Side-chain swaps in a nanobody against a pentapeptide repeat protein

The target is a pentapeptide repeat protein from Pseudomonadota, or possibly one domain of it. The site lies across loops where acidic and basic side chains mix with small hydrophobic ones. Every structure and binding outcome here comes from prediction, and nothing has been measured.

Target sequence: MASKFSKRWTAGQLAALEKILADAARKANLGPMPESDFGLTDDGKVDFRGAVLREAVRYLRVSNVDFSDLVFQEGASINESELTDCRLDRIDMRNVFVRRRFARCSFLGAKLGGARLGGVFSDCTFEGATLSKAFATDVRFERCIFTGATLSGVHFISCTFDQCVFDGVKKLSGSVAGSRFIGESVQAHLSDCIVDNVRFAS

Starting nanobody: QVQLVESGGGLVQPRGSLRLSCAASGFTSIPYFMSWYRQAPGKEREMVSTIIIKNGNTNYSDSVKGRFTISRDNAKNTVYLHMNSLKPEDTAVYYCNALTRGGGPWGQGTQVTVSS

Backbone model:
């Protein structure tokens, strides 16, 4: 079901957003944050909620943007990108590549089933997110929150989970083979997982 | 909506100590974690220390490990950064952050200056 934010976008505004993101990606560095026709959210983020992306965006490097309820048309993506202090709440990224670097980002209620995660996720929340059958190889999760998340049948191979919180996870099953868990005991949460060559450290 | 107010910065001599405070206000919700970040002129904002509120686990960047201690007041939504053995390299604006529903606006920060 489309969010209330998706109805506010005109075709011209969506085309302008795509140009803004493409220009930001081409600059390769942090420039001035793009402005939104909708201003800032209540918590001070650039308001791109409910936008529809029709093209793949790569190498985006942005901060303090609210991409919640973003809709990806076939072939669209945000990949090989660095997002900092961003919201991606309720975003539908099923079977999409989610790669490179995410710091202090929210994936609250996000649909990440079958997503292919890559790179580093630091200080992110996946509360209420669905990551069923998500795939991650050699990914680093630092201080990430999985409370209320559903991680059924995941393929988290050779990953690092450093000080992550699994208390209150709804489901965790699949494979975490070769992965490293650093911090307080997580073993009780792994009873339904394949744990070949998993390492635990304090 | 949670609001974060940093305080306790100031000018201090090398090897001195300082305690920063971060008070959360406007909300009774408990964040997932609270963190201290710092930003020196010309540098990117970097994580200094974090505490996971639910289980009390702490984490520190390598540059401050053994010198800084993050702690929480059990009776308040207040987090402290106790900084010992301060060095000129610690000079920066220190920011508090709390993860509630994807974070929140950054405060104004508090300046820490360690004389050379």
């Amino acid at each position: 079901m489309a969010s209330k934010f998706s109805k506010r976008w005109t075709a011209g505004q969506l085309a302008a957003l795509e140009k803004i993101l493409a220009d930001a990606a081409r600059k390769a560095n942090l420039g001035p944050m793009p402005e939104s026709d909708f201003g800032l959210t209540d918590d001070g983020k650039v308001d791109f909620r409910g936008a529809v992306l029709r093209e793949a965006v790569r190498y985006l490097r942005v901060s303090n943007v609210d991409f919640s309820d973003l809709v990806f048309q076939e072939g669209a993506s945000i990949n090989e990108s660095e997002l900092t202090d961003c919201r991606l709440d309720r975003i539908d990224m099923r079977n999409v590549f989610v790669r490179r670097r995410f710091a202090r980002c929210s994936f609250l209620g996000a649909k990440l089933g079958g997503a292919r995660l890559g790179g580093v996720f630091s200080d992110c929340t996946f509360e209420g997110a669905t990551l069923s059958k998500a795939f991650a190889t050699d990914v680093r999760f630092e201080r990430c929150i999985f409370t209320g998340a559903t991680l059924s049948g995941v393929h988290f191979i050779s990953c690092t989970f450093d000080q992550c919180v699994f208390d209150g996870v709804k489901k965790l099953s699949g494979s975490v083979a070769g992965s490293r868990f650093i911090g307080e005991s997580v073993q009780a949460h792994l009873s339904d997982c394949i744990v070949d060559n998993v390492r635990f450290a304090s | 909506q949670v609001q974060l107010v940093e305080s306790g910065g100031g000018l201090v001599q090398p090897r001195g100590s300082l305690r920063l405070s971060c008070a959360a206000s406007g909300f009774t919700s408990i964040p997932y974690f609270m963190s201290w970040y710092r930003q020196a002129p010309g540098k990117e904002r970097e994580m200094v220390s974090t505490i996971i509120i639910k289980n009390g686990n702490t984490n520190y960047s390598d540059s401050v490990k053994g010198r800084f201690t993050i702690s929480r007041d059990n009776a308040k939504n207040t987090v402290y950064l106790h900084m010992n053995s301060l060095k000129p390299e610690d000079t920066a604006v220190y920011y508090c952050n709390a993860l509630t529903r994807g974070g929140g606006p950054w405060g104004q920060g508090t300046q820490v200056t360690v004389s050379s």

Numbering runs sequentially along each chain, without an antibody scheme. At the start, the binder's CDR1 places Y32 against target E127 and I145, and F33 against target D123 and I145. In CDR2, T50 meets target R143 and I52 meets target V165. Framework residues Y37 and W106 rest on target R104. Each step makes a swap in the binder and compares it with the parent sequence, the best design so far.

The first step is R101D in CDR3, where the arginine only grazes target R87 and S106. The sequence containing R101D is predicted to bind far more loosely and is dropped. No reliable pose emerges. Such light contacts do not explain the loss, though reversing the charge near acidic target E127 could introduce repulsion.

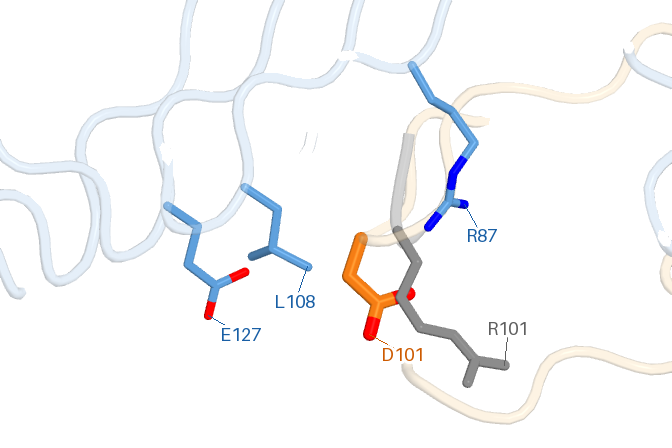
R101D with target R87, L108 and E127, showing the old side chain in gray, the new one in orange and target residues in blue. Here and below, any dashes link polar atoms that lie close in one sampled model; the text follows the consensus of the predictions, so the two can differ.

Next is N97W, at a CDR3 asparagine that makes faint contact with target R104. The N97W variant shows better predicted binding and becomes the parent sequence. The tryptophan packs against target R104 and D123. An aromatic ring offers a broad face to arginine's flat guanidinium group, which plausibly accounts for the gain.

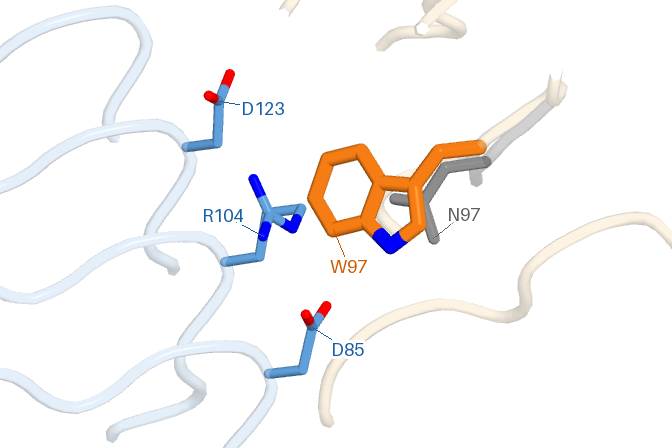
N97W with target D85, R104 and D123.

K54H replaces a CDR2 lysine that forms a salt bridge with target D167. For this variant, the modelled interface binds much as before, so the parent sequence stays. Histidine just brushes target V165 and D167, and binder Y37 loses its hydrogen bond to target R104. The salt bridge appears to be worth little, as is common for ion pairs exposed to water.

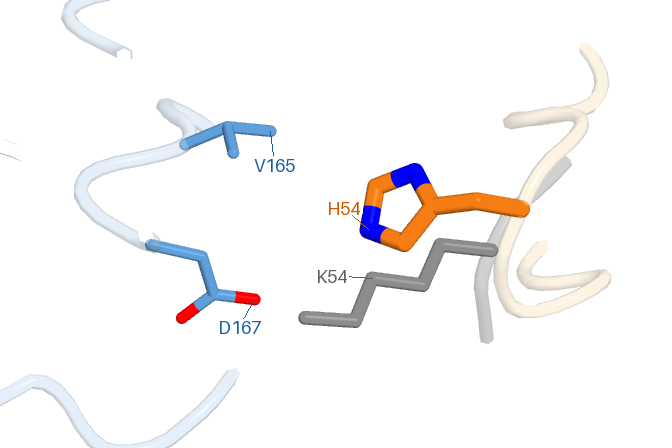
K54H with target V165 and D167.

N57F changes a CDR2 asparagine in marginal contact with target Q163 and E184. The sequence containing N57F is expected to bind about as tightly as the parent sequence and is set aside. The ring packs on target E184, but a carboxylate probably offers little reward for added hydrophobic surface.

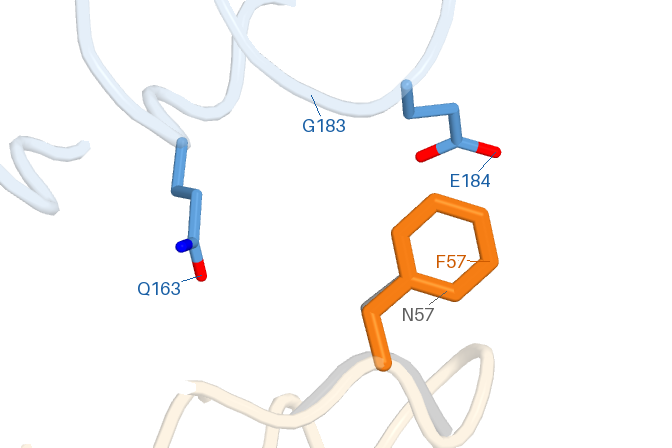
N57F with target Q163, G183 and E184.

Also in CDR2, N55S shortens an asparagine that lies against target E184 and hydrogen bonds to it. The variant shows essentially unchanged predicted binding and is not kept. Serine preserves both the bond and the packing, suggesting that either small polar side chain serves.

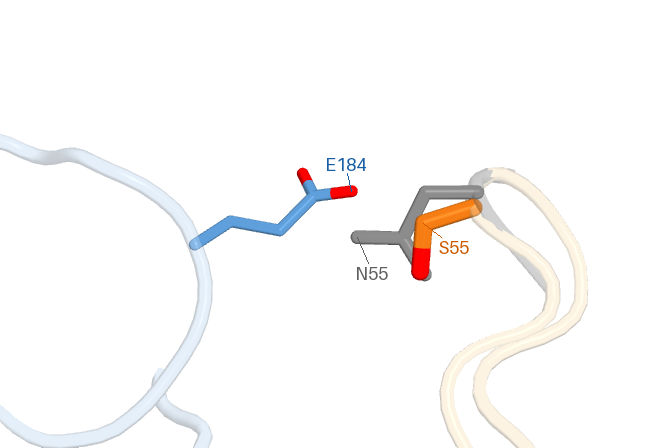
N55S with target E184.

L99V alters a CDR3 leucine that rests on target I145. For the L99V variant, the interface is predicted to bind far worse, and leucine stays. The complex has no dependable pose from which to read contacts. Valine is shorter and branches next to the backbone, so it may fail to reach the target or may strain the loop.

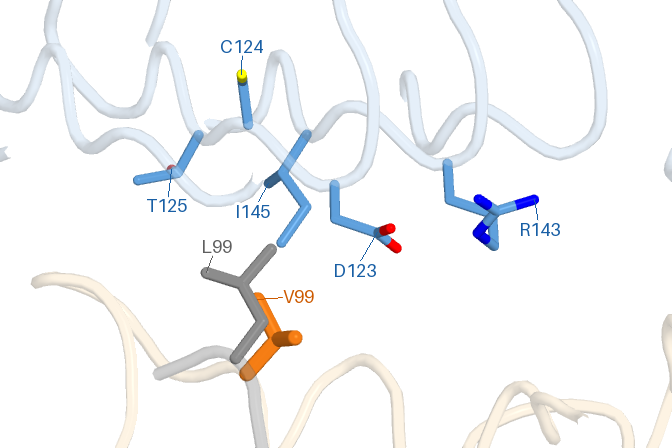
L99V with target D123, C124, T125, R143 and I145.

L99W puts a larger side chain in place of the same leucine beside target I145. The sequence containing L99W is computed to bind much more loosely and is discarded. Tryptophan contacts target C124, T125 and I145, while binder M47 picks up target R143. These added contacts do not explain the result, but a rigid double ring may be too bulky for the surrounding interface to seat well.

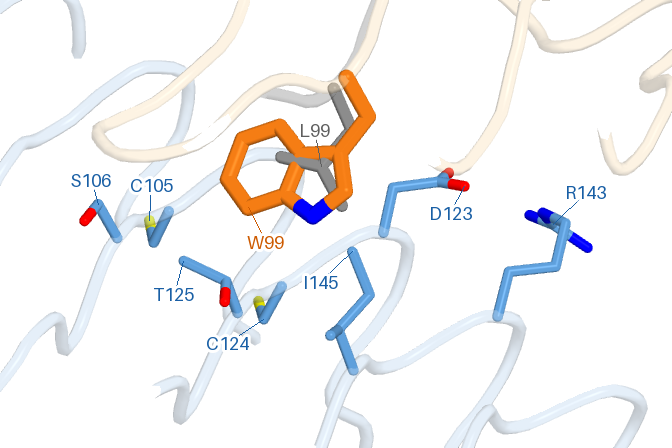
L99W with target residues including C124, T125 and I145.

G104M adds a side chain at a CDR3 glycine that has no persistent contact with the target. The G104M variant shows better predicted binding and is the new parent sequence. Methionine lies across target K45, D85, C86 and R87, and the pose shifts. Binder Y32 gains packing on target T125 and E127, and binder I52 on target V165. Meanwhile, binder K54 loses its salt bridge to target D167, and the backbone of binder G102 loses a hydrogen bond to target R87. A flexible nonpolar chain likely suits the cysteine and the carbon stems of the charged residues, although the shift may contribute too.

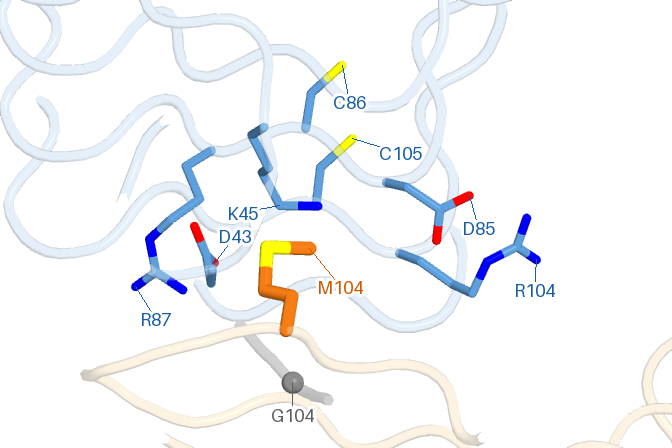
G104M with target residues including K45, D85, C86 and R87.

Y32G removes the CDR1 tyrosine that packs on target T125, E127 and I145 and hydrogen bonds to E127. For this variant, the modelled interface binds worse, so tyrosine is retained. Glycine scarcely reaches target I145. Binder N59 loses contact with target R143, while binder M104 gains contact with target R104. The likely cost is the missing ring and hydroxyl together.

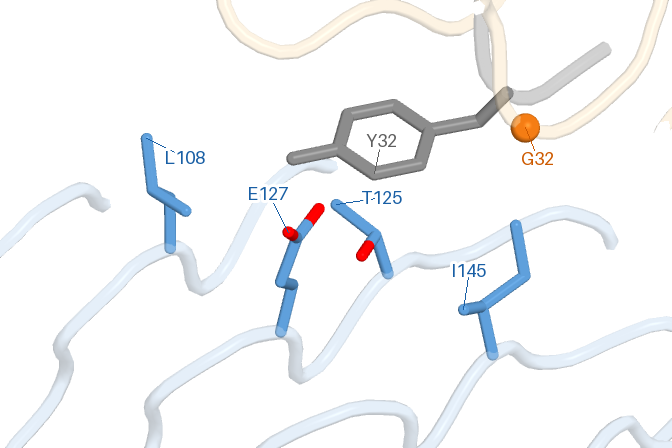
Y32G with target L108, T125, E127 and I145.

K54N returns to the CDR2 lysine, which now only skims target T147. The sequence containing K54N is predicted to bind with about the same tightness, and the parent sequence stands. Asparagine makes no lasting contact. As with histidine, the result suggests that this position contributes little.

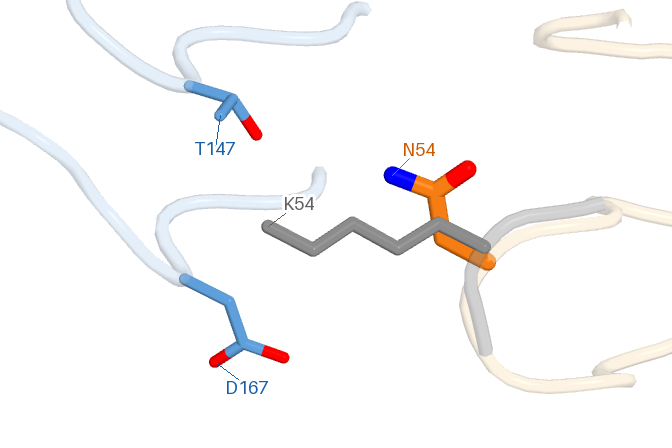
K54N with target T147 and D167.

M104K places a charge where the binder's methionine covers target K45, D85, C86 and R87. The variant shows poorer predicted binding and is dropped. Lysine contacts target D43 instead. Binder Y32 loses its packing on target T125 and E127 and its hydrogen bond to E127, and now meets target V165. Lysine is also long and flexible, so its charge is the likely problem, perhaps through repulsion by target K45 and R87.

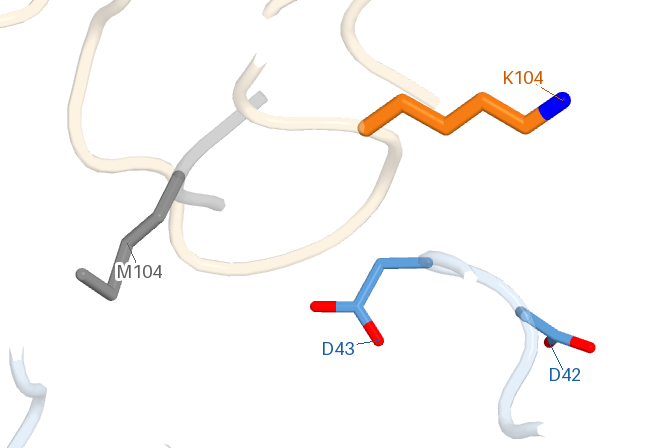
M104K with target D42 and D43, with the old binder laid onto the new pose.

Y32K replaces the tyrosine that lies on target T125, E127 and I145 and donates a hydrogen bond to E127. For the Y32K variant, the interface is expected to bind worse, and the swap is not kept. Lysine forms a salt bridge with target E127 but gives up the ring's packing, and binder N59 again loses target R143. Together with the glycine result, this suggests that the position needs broad surface contact that an ion pair cannot replace.

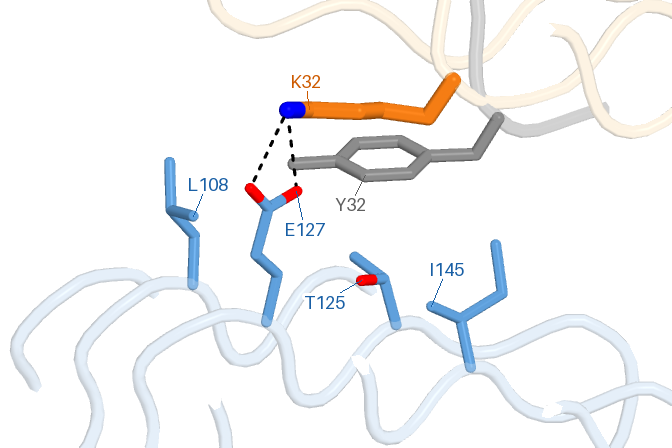
Y32K with target L108, T125, E127 and I145.

L99M changes the CDR3 leucine, which in the current pose sits on target T125. The sequence containing L99M is predicted to bind more tightly and takes over as the parent sequence. Methionine keeps target T125 and extends to R104 and C105, while binder W97 loses contact with target D123. A slender, unbranched chain seems to provide the reach valine lacks without tryptophan's bulk, though those swaps were made before the pose shifted.

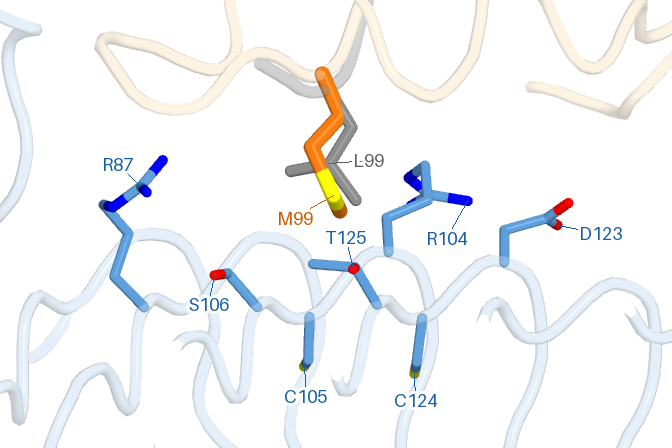
L99M with target residues including R104, C105 and T125.

N57Q lengthens the CDR2 asparagine, now in slight contact with target E184. The variant shows little change in predicted binding and is set aside. Glutamine hydrogen bonds to the backbone of target Q163, possibly just replacing a bond to water. Neither this swap nor phenylalanine suggests much to gain here.

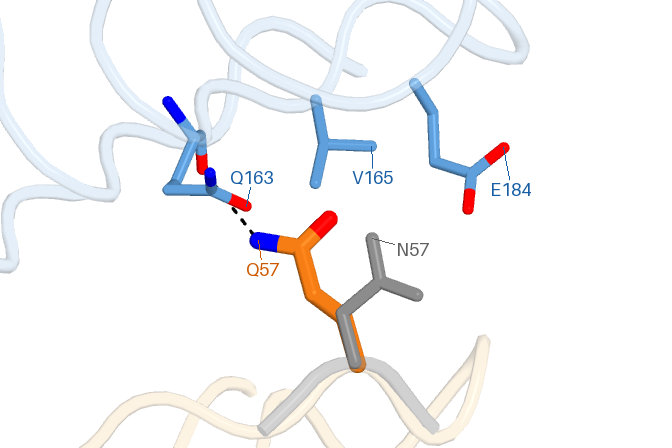
N57Q with target Q163, V165 and E184.

W97Y exchanges the binder's tryptophan on target R104 for a smaller aromatic. For this variant, the modelled interface binds about the same, so tryptophan remains. Tyrosine still packs on target R104, which supports the idea that an aromatic face is what matters. Binder F33 loses its packing on target C124, R143 and I145, and the contacts do not reveal why that costs so little.

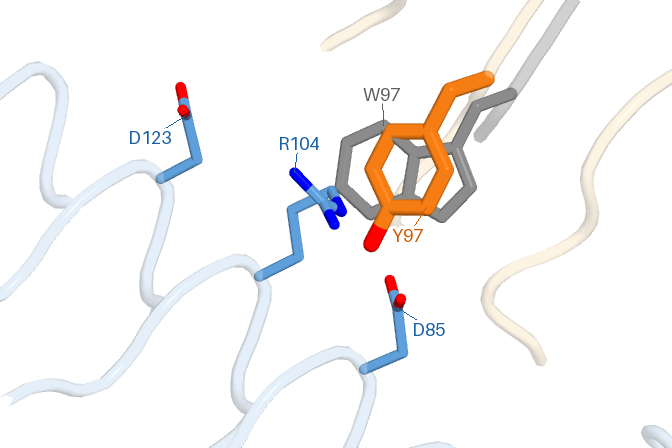
W97Y with target D85, R104 and D123.

G102A adds a methyl group to a CDR3 glycine with no stable target contact. The sequence containing G102A is expected to bind about as tightly as the parent sequence and is not carried forward. Alanine only brushes target D43 and R87, probably burying too little surface to matter.

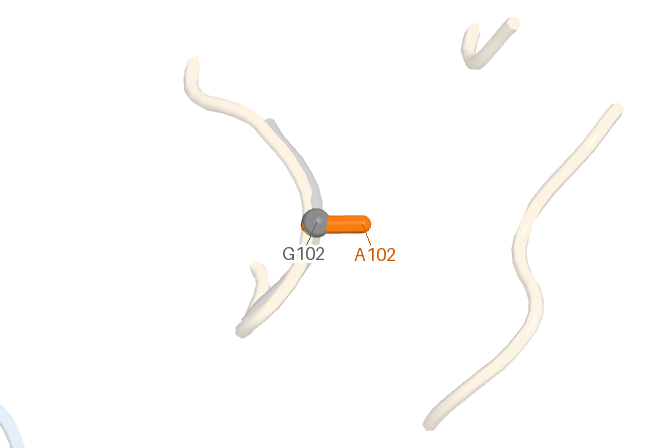
G102A, with no target residue close enough to be drawn.

The best design overall carries N97W/L99M/G104M. It is predicted to bind far better than the starting nanobody, with a confidently modelled interface.

Final nanobody: QVQLVESGGGLVQPRGSLRLSCAASGFTSIPYFMSWYRQAPGKEREMVSTIIIKNGNTNYSDSVKGRFTISRDNAKNTVYLHMNSLKPEDTAVYYCWAMTRGGMPWGQGTQVTVSS

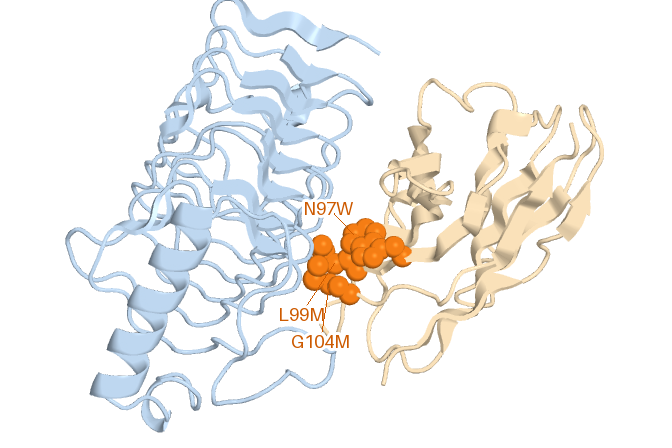
The whole final complex, with the target in pale blue, the binder in pale orange and side chains that differ from the start as orange spheres.

Against this target, the predictions favor well-fitted packing across a charged surface. Target R104 suits aromatic partners: tryptophan or tyrosine at binder position 97, alongside framework Y37 and W106. Methionine is favored at binder position 99, against target R104, C105 and T125, and at binder position 104, against target K45, D85, C86 and R87. Binder position 32 favors tyrosine, which covers target T125 and I145 while hydrogen bonding to E127.

Binder R101 is worth keeping. In the final model it forms a salt bridge with target E127 and packs on L108, and its backbone and that of binder T100 hydrogen bond to target R87. Binder F33, I52 and N59 gather around target R143, though none was varied. Binder positions 54, 55, 57 and 102 tolerate the swaps tried without a clear gain.

The predictions argue against aspartate at binder position 101, valine or tryptophan at 99, lysine at 104, and glycine or lysine at 32. They give little reason to pursue an isolated salt bridge or hydrogen bond, especially at the expense of packing.